# A minibinder against an SCP2 domain, mutation by mutation

The target is the SCP2 sterol-binding domain-containing protein from a Myxococcales bacterium.

Target sequence: MVDRIDNCQQYFDTIQDRFIADQAKGVEATYVYELSGNGGGTWTVSVKDQAVSVSEGSTDNASVTYTMKADDYVKLANGDLGGAKAVMTRKLKVSGSIPLARKMNNFLPPLKG

Starting binder sequence: SSLSEEELLKILKEIAKEAAKEAPAFDPADVEKELDEIVEKAEKGESDDDDISPEDLKKEAEEFKAYFKKLKQ

Computed backbone of the complex, before any changes:
Amino acid sequence: MVDRIDNCQQYFDTIQDRFIADQAKGVEATYVYELSGNGGGTWTVSVKDQAVSVSEGSTDNASVTYTMKADDYVKLANGDLGGAKAVMTRKLKVSGSIPLARKMNNFLPPLKG
Amino acid sequence: SSLSEEELLKILKEIAKEAAKEAPAFDPADVEKELDEIVEKAEKGESDDDDISPEDLKKEAEEFKAYFKKLKQ
């Protein structure tokens, strides 16, 4: 089990191993990650039929878009930066469906760090 | 140029209110725990954020928590 990541690419490379299919019943959503700066990029995580897939790039009509600096996202994913602090200080922007963003924590819970 | 204390407080409240709308994307128990930790560190004069003084961070966190509690209802 992956406990920590060193970069954004590793976060997305390990999604299949961390995805909890039983928690994704009835979920059909597309999550776009716009991660800026060194080590960043744009990734799309699609959830449907209790399965997950990841592709590079954006998609039209995303359910949720996360916008953050890449190095801050690594901290967020590892638990070094909390989600509430990230949104409060505007390091993280969560756009789109907040209820679907909340469900993400059920089938892709934070890393233990 | 400089802002009065009243103007700065108003700005902090607006930031906290707008940011709190995104907080339900996270587990309420984690949000509350994190905000309490932010306040505790700020009371010791500590801040993990180079852009915000401990005093301003504490005030923003307290306002954020207040708005988040309203959203949970």

All structures and binding effects described here are computed predictions, not experimental measurements.

## 1. D49E

Binder loop residue D49 only grazes the target's K85, T89 and K91. Mutating it to glutamate is predicted to boost binding, and this candidate becomes the template for further mutations. E49 lies against K85 and forms salt bridges with both lysines, although binder A19 loses contact with target M88. The extra methylene probably brings the carboxylate within reach of the positive charges.

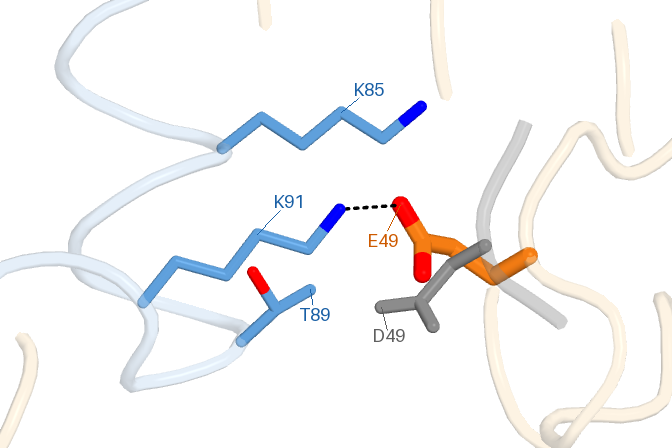
D49E, with the old side chain in gray, the new one in orange, and target K85, T89 and K91 in blue. Throughout, dashed lines are the polar contacts of just the one model drawn; only those that persist from model to model count as bonds in the text.

## 2. D48V

Next door, binder D48 forms a salt bridge with target K85. With valine there, the modelled interaction gets much weaker, so the aspartate stays. V48 finds no stable partner, and binder F64 loses target V87. In this template, nothing seems to compensate for the missing charge pair.

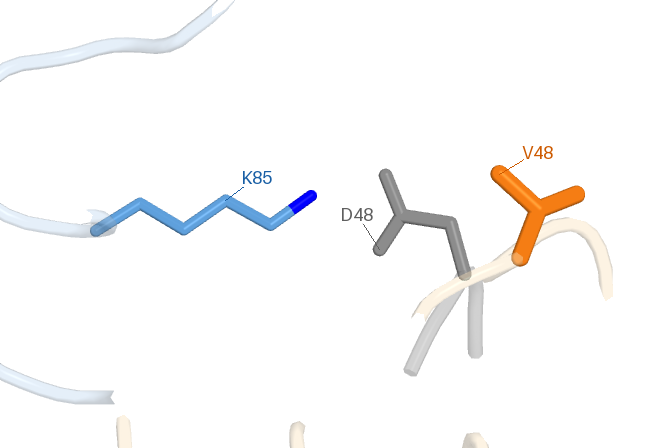
D48V beside target K85.

## 3. E34D

E34, on the binder's second helix, rests on target G82 and A84 and hydrogen-bonds to the backbone of G83, A84 and K85. When it is shortened to aspartate, predicted affinity decreases sharply and the candidate is dropped. No reliable bound pose emerges. Glutamate appears to cap the start of a target helix, which aspartate may be too short to do.

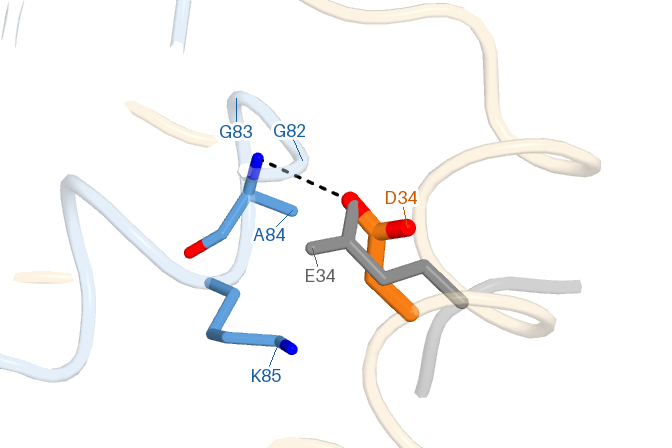
E34D with target G82, G83, A84 and K85.

## 4. F26E

This mutation puts glutamate in place of binder loop residue F26, which sits against target G83, V87 and L92. The candidate comes out far behind in the prediction, leaving the template unchanged. Its placement on the target is uncertain, but a charge is plausibly a poor substitute for an aromatic ring on this nonpolar patch.

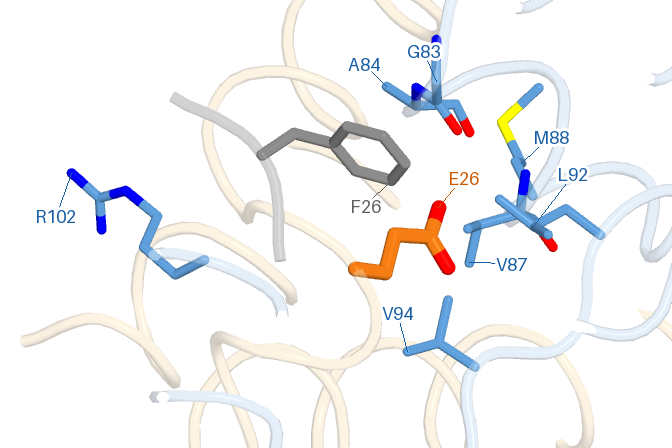
F26E laid onto the template's pose, among target residues including G83, V87 and L92.

## 5. E60L

On the binder's third helix, E60 just brushes target M88. With leucine in its place, predicted affinity increases, and E60L joins D49E in the template. L60 packs against M88, whose flexible, greasy side chain presumably suits a hydrocarbon neighbour better than a carboxylate.

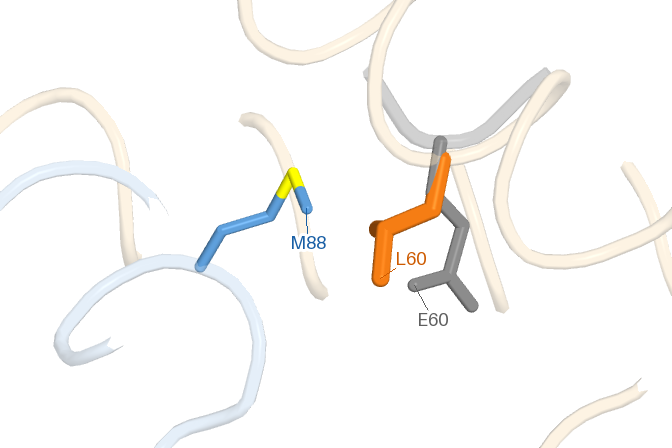
E60L next to target M88.

## 6. E34D

E34D returns on the updated template, where binder E34 contacts target G82, A84 and K85 and hydrogen-bonds to the backbone of the latter two. It is predicted to diminish binding severely and is discarded. Again there is no trustworthy pose, which suggests that keeping the charge is not enough without the reach.

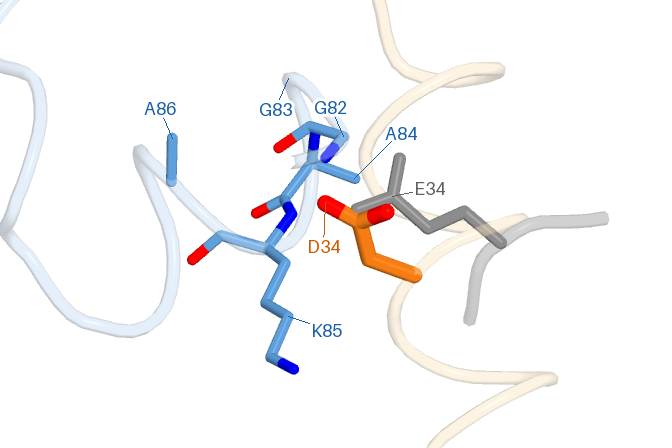
E34D superimposed on the template's pose, with target G82 through A86.

## 7. P24Q

Binder P24, late in the first helix, leans on target I98. With glutamine there, the modelled interaction gets stronger, making this candidate the template. Q24 itself only skims target I98 and R102. Elsewhere, binder A19 trades target R90 for V87, binder E49 gains target T89, and binder F64 gains target A84. The local contacts do not explain the gain; removing proline may let the binder settle differently.

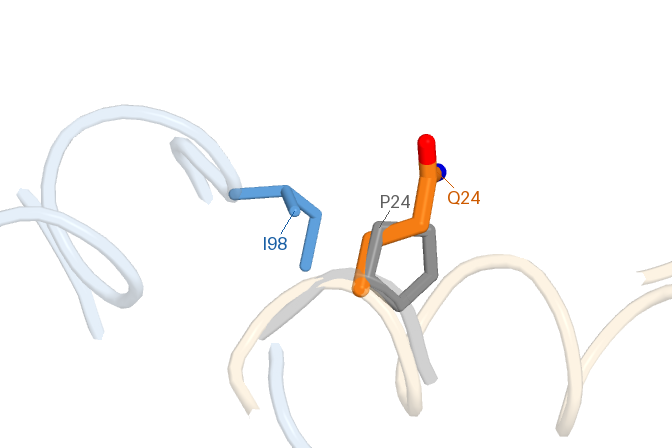
P24Q near target I98.

## 8. D48V

Binder D48 still pairs with target K85 when valine is tried again. Predicted affinity is essentially unchanged, and the template keeps D48. This time V48 packs against K85 and makes a backbone hydrogen bond to it, while binder V31 loses target A84. The new contacts may offset the salt bridge, so the cost of this mutation seems to depend on its background.

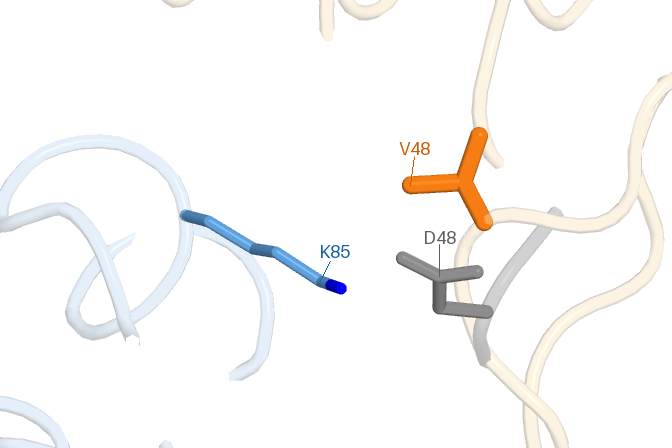
D48V and target K85.

## 9. L57M

L57, on the binder's third helix, makes glancing contact with target M88. The methionine candidate comes out level in the prediction and is not kept. M57 does rest more fully on M88, but perhaps ordering a flexible side chain costs about what the contact gains.

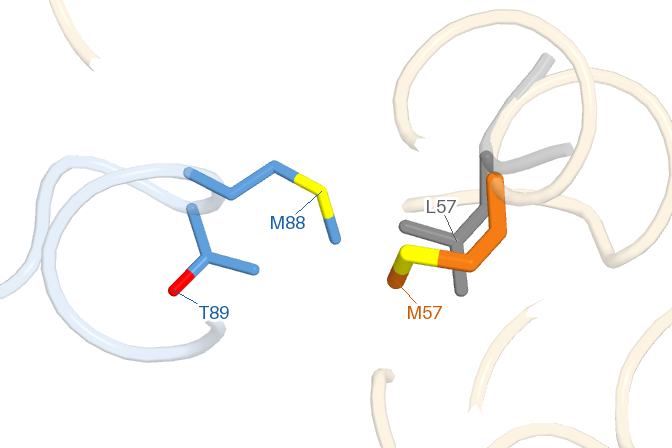
L57M with target M88 and T89.

## 10. D50P

Here proline replaces D50, a binder loop residue with no lasting target contact. The modelled interaction holds steady, and so does the template. P50 also stays clear of the target. Binder Q24 gains target I98 while binder V31 loses target A84, shifts that may cancel.

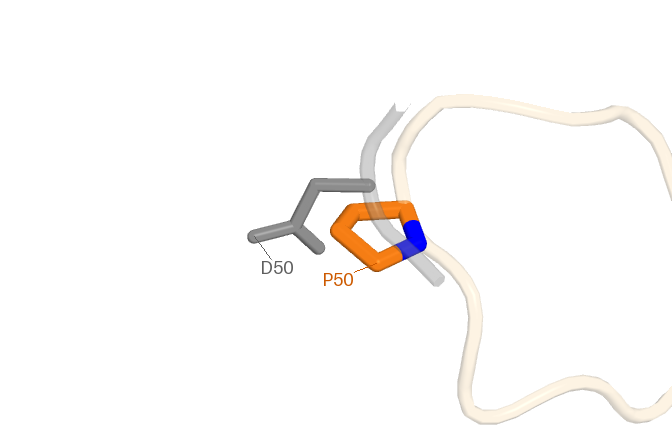
D50P, with no target residue close enough to draw.

## 11. E37R

This mutation reverses the charge of E37, which sits on the binder's second helix without engaging the target. Predicted binding stays about the same, and E37 is retained. The arginine finds no partner either, which probably explains the indifference.

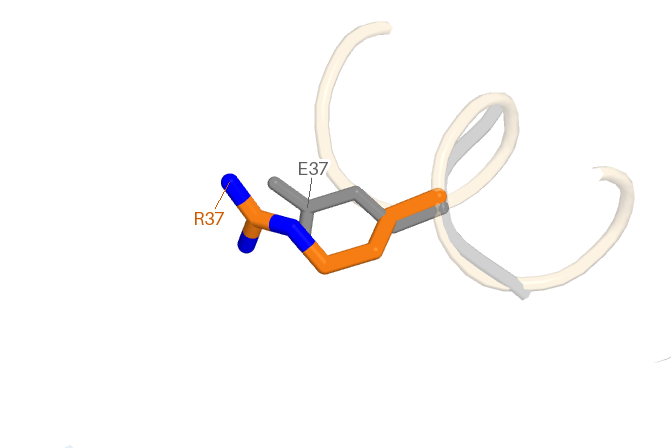
E37R, with no target residue within drawing range.

## 12. E55K

Binder E55, on the third helix, has no persistent contact with the target. Swapping it for lysine leaves predicted affinity about where it was, and the mutation is set aside. K55 is equally unengaged, so its charge likely matters little to the interface.

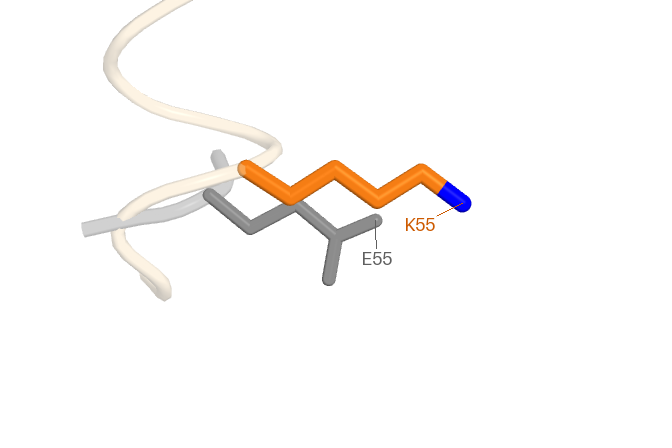
E55K, with no target residue near enough to show.

## 13. A25L

At the end of the binder's first helix, A25 makes a backbone hydrogen bond to target N105. The leucine candidate roughly ties with the template in the prediction and is not adopted. L25 keeps that bond and adds packing against target V94 and A101, and binder A19 gains target M88. However, binder V31 loses target A84 and binder E34 stops packing on target K85, possibly offsetting the gains.

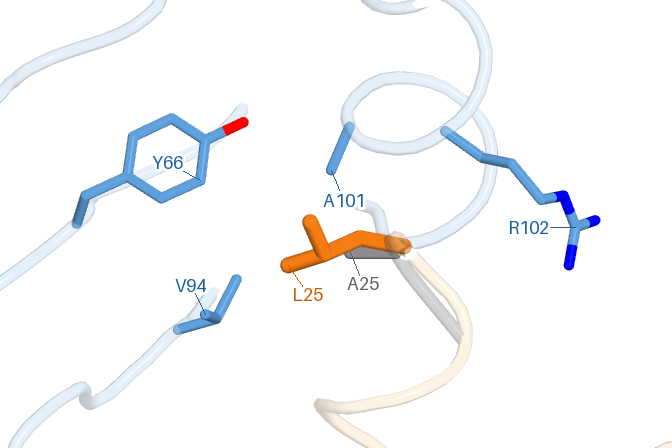
A25L among target Y66, V94, A101 and R102.

## 14. A25W

The same binder alanine, with its backbone bond to target N105, now becomes tryptophan. The modelled interaction gets weaker, so A25 remains. W25 contacts target Y66, L92, V94 and A101, and hydrogen-bonds to Y66 and the A101 backbone instead of N105. The shifts elsewhere match those with leucine, and binder Q24 also gains target I98. Losing the N105 bond or accommodating the bulky ring may outweigh the added contacts.

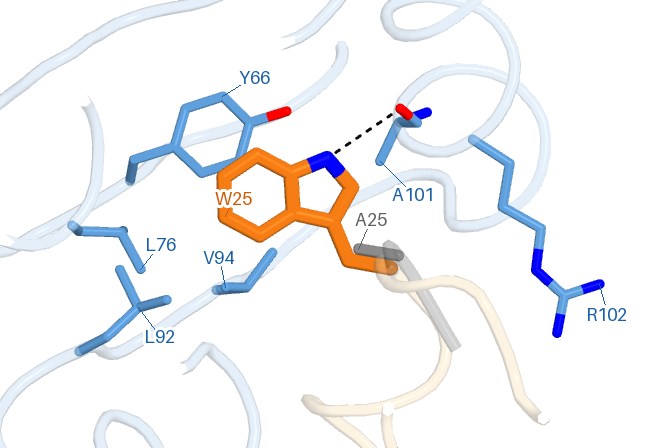
A25W with target Y66, L76, L92, V94, A101 and R102.

## 15. F26E

Glutamate is tried again at binder F26, which now touches target G83 and L92. Predicted affinity decreases, and the template keeps its phenylalanine. E26 holds on to G83 but not L92. Binder L35 and F64 both lose target A84, though binder A25 gains target A101. As before, a carboxylate seems ill suited to this hydrophobic surface.

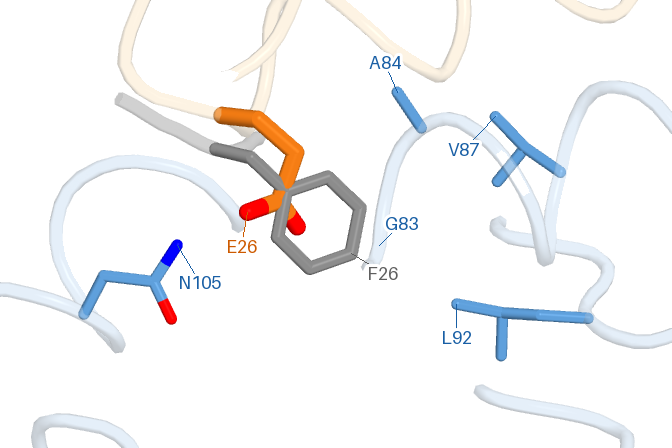
F26E with target G83, A84, V87, L92 and N105.

## 16. S2N

Near the binder's N-terminus, S2 makes no regular contact with the target. Asparagine there has no appreciable effect on predicted binding and is not carried forward. N2 likewise stays off the interface, so this polar swap presumably has little to act on.

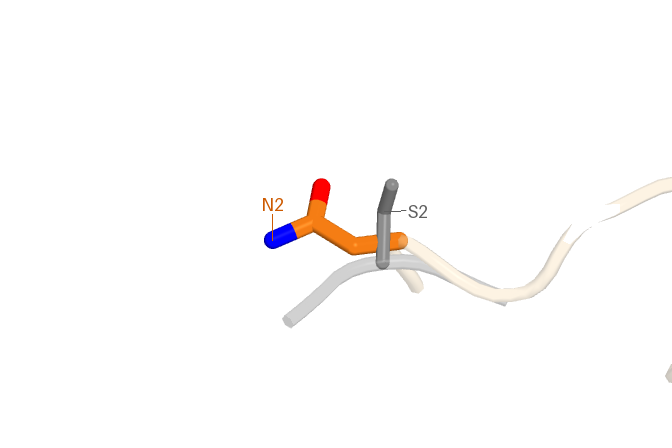
S2N, with no target residue close enough to appear.

## 17. A19N

A19, on the binder's first helix, sits against target V87. Mutation to asparagine is predicted to diminish binding greatly, and the template stands. The complex is too uncertain for contacts to be read, but a larger, polar side chain may not fit where a methyl group meets a nonpolar surface.

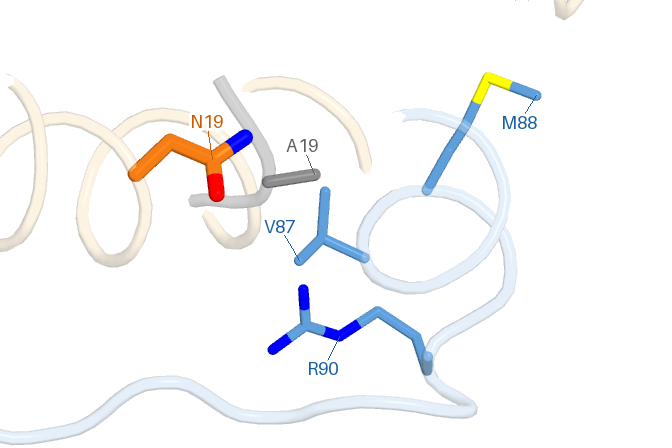
A19N laid onto the template's pose, near target V87, M88 and R90.

## 18. E34T

Threonine replaces binder E34, which lies on target G82, A84 and K85 and hydrogen-bonds to the backbone from G83 to K85. This candidate comes out far behind in the prediction and is dropped. T34 still touches A84 and K85, but the hydrogen bonds are gone, probably because its hydroxyl cannot reach. Binder L35 and F64 also lose target A84, and F64 loses target V87.

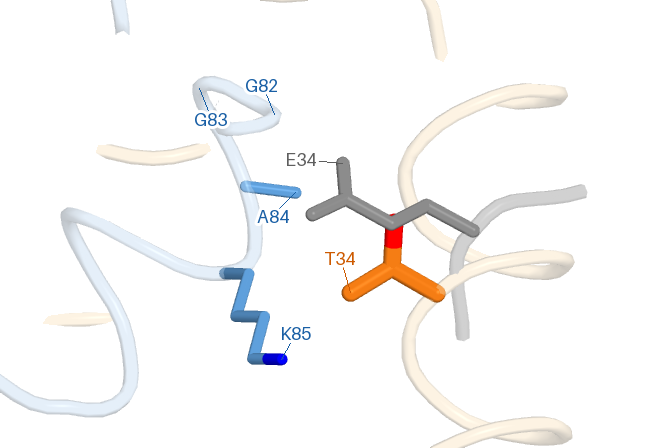
E34T beside target G82, G83, A84 and K85.

## 19. L in place of E34

The mutation E34L puts leucine at the same binder position, where glutamate bonds to the backbone of target G83, A84 and K85. Predicted affinity decreases steeply, so E34 stays. L34 packs against A84 and K85, but its side chain cannot hydrogen-bond. Contacts reshuffle: binder A19, A25 and F26 gain target M88, A101 and V87, respectively, while binder E22, F26 and L35 lose target V87, L92 and A84. Together with aspartate and threonine, this suggests that the position needs both length and a carboxylate.

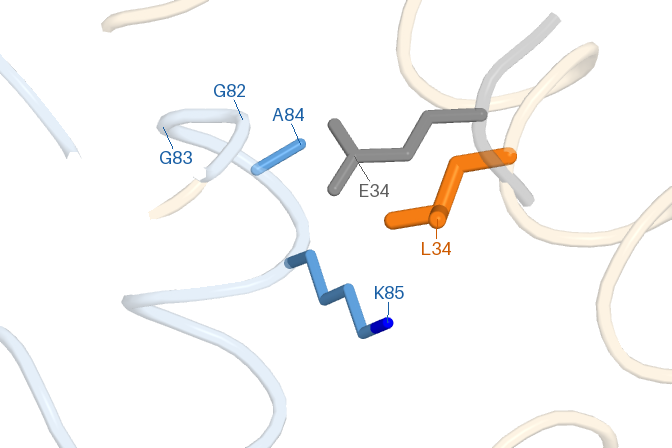
E34L beside target G82, G83, A84 and K85.

## The final design

The best design is candidate 7, which carries P24Q, D49E and E60L. It comes out far ahead of the starting binder in the prediction, with a confidently modelled interface.

Final binder sequence: SSLSEEELLKILKEIAKEAAKEAQAFDPADVEKELDEIVEKAEKGESDEDDISPEDLKKLAEEFKAYFKKLKQ

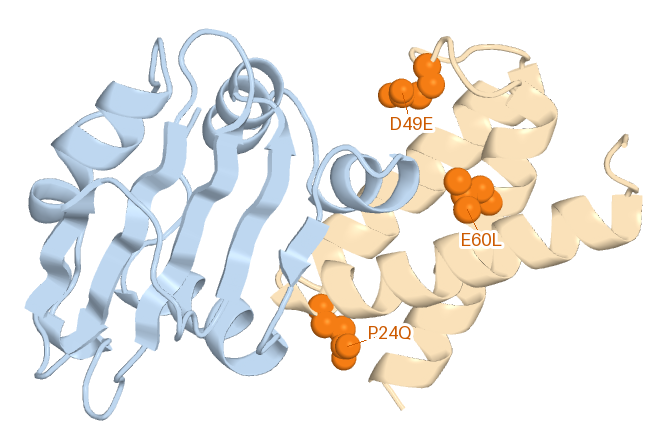
The final complex, with the target in pale blue, the binder in pale orange, and the side chains changed by P24Q, D49E and E60L as orange spheres.

## What this target wants

The predictions favor a glutamate at binder position 34, reaching the backbone of target G83, A84 and K85. Around it they favor nonpolar contacts: the binder's small A19 against target V87, its aromatic F26 against target G83 and L92, and its I38, L60, A61 and F64 around target M88.

Acidic side chains with enough reach suit the target's basic residues. Binder D48 pairs with target K85, though valine is tolerated in one background, and glutamate does better than aspartate at binder position 49, opposite target K91. Binder E18 and E22 pair with target R90, but neither is tested by mutation. Glutamine is preferred to proline at binder position 24, perhaps indirectly.

On the binder, the predictions argue against shortening or neutralizing E34, putting an acid at position 26, asparagine at 19 or tryptophan at 25. The mutations away from the interface, at 2, 37, 50 and 55, change little. Extra contacts alone, as at 25 and 57, do not ensure stronger predicted binding, particularly when existing ones are lost in exchange.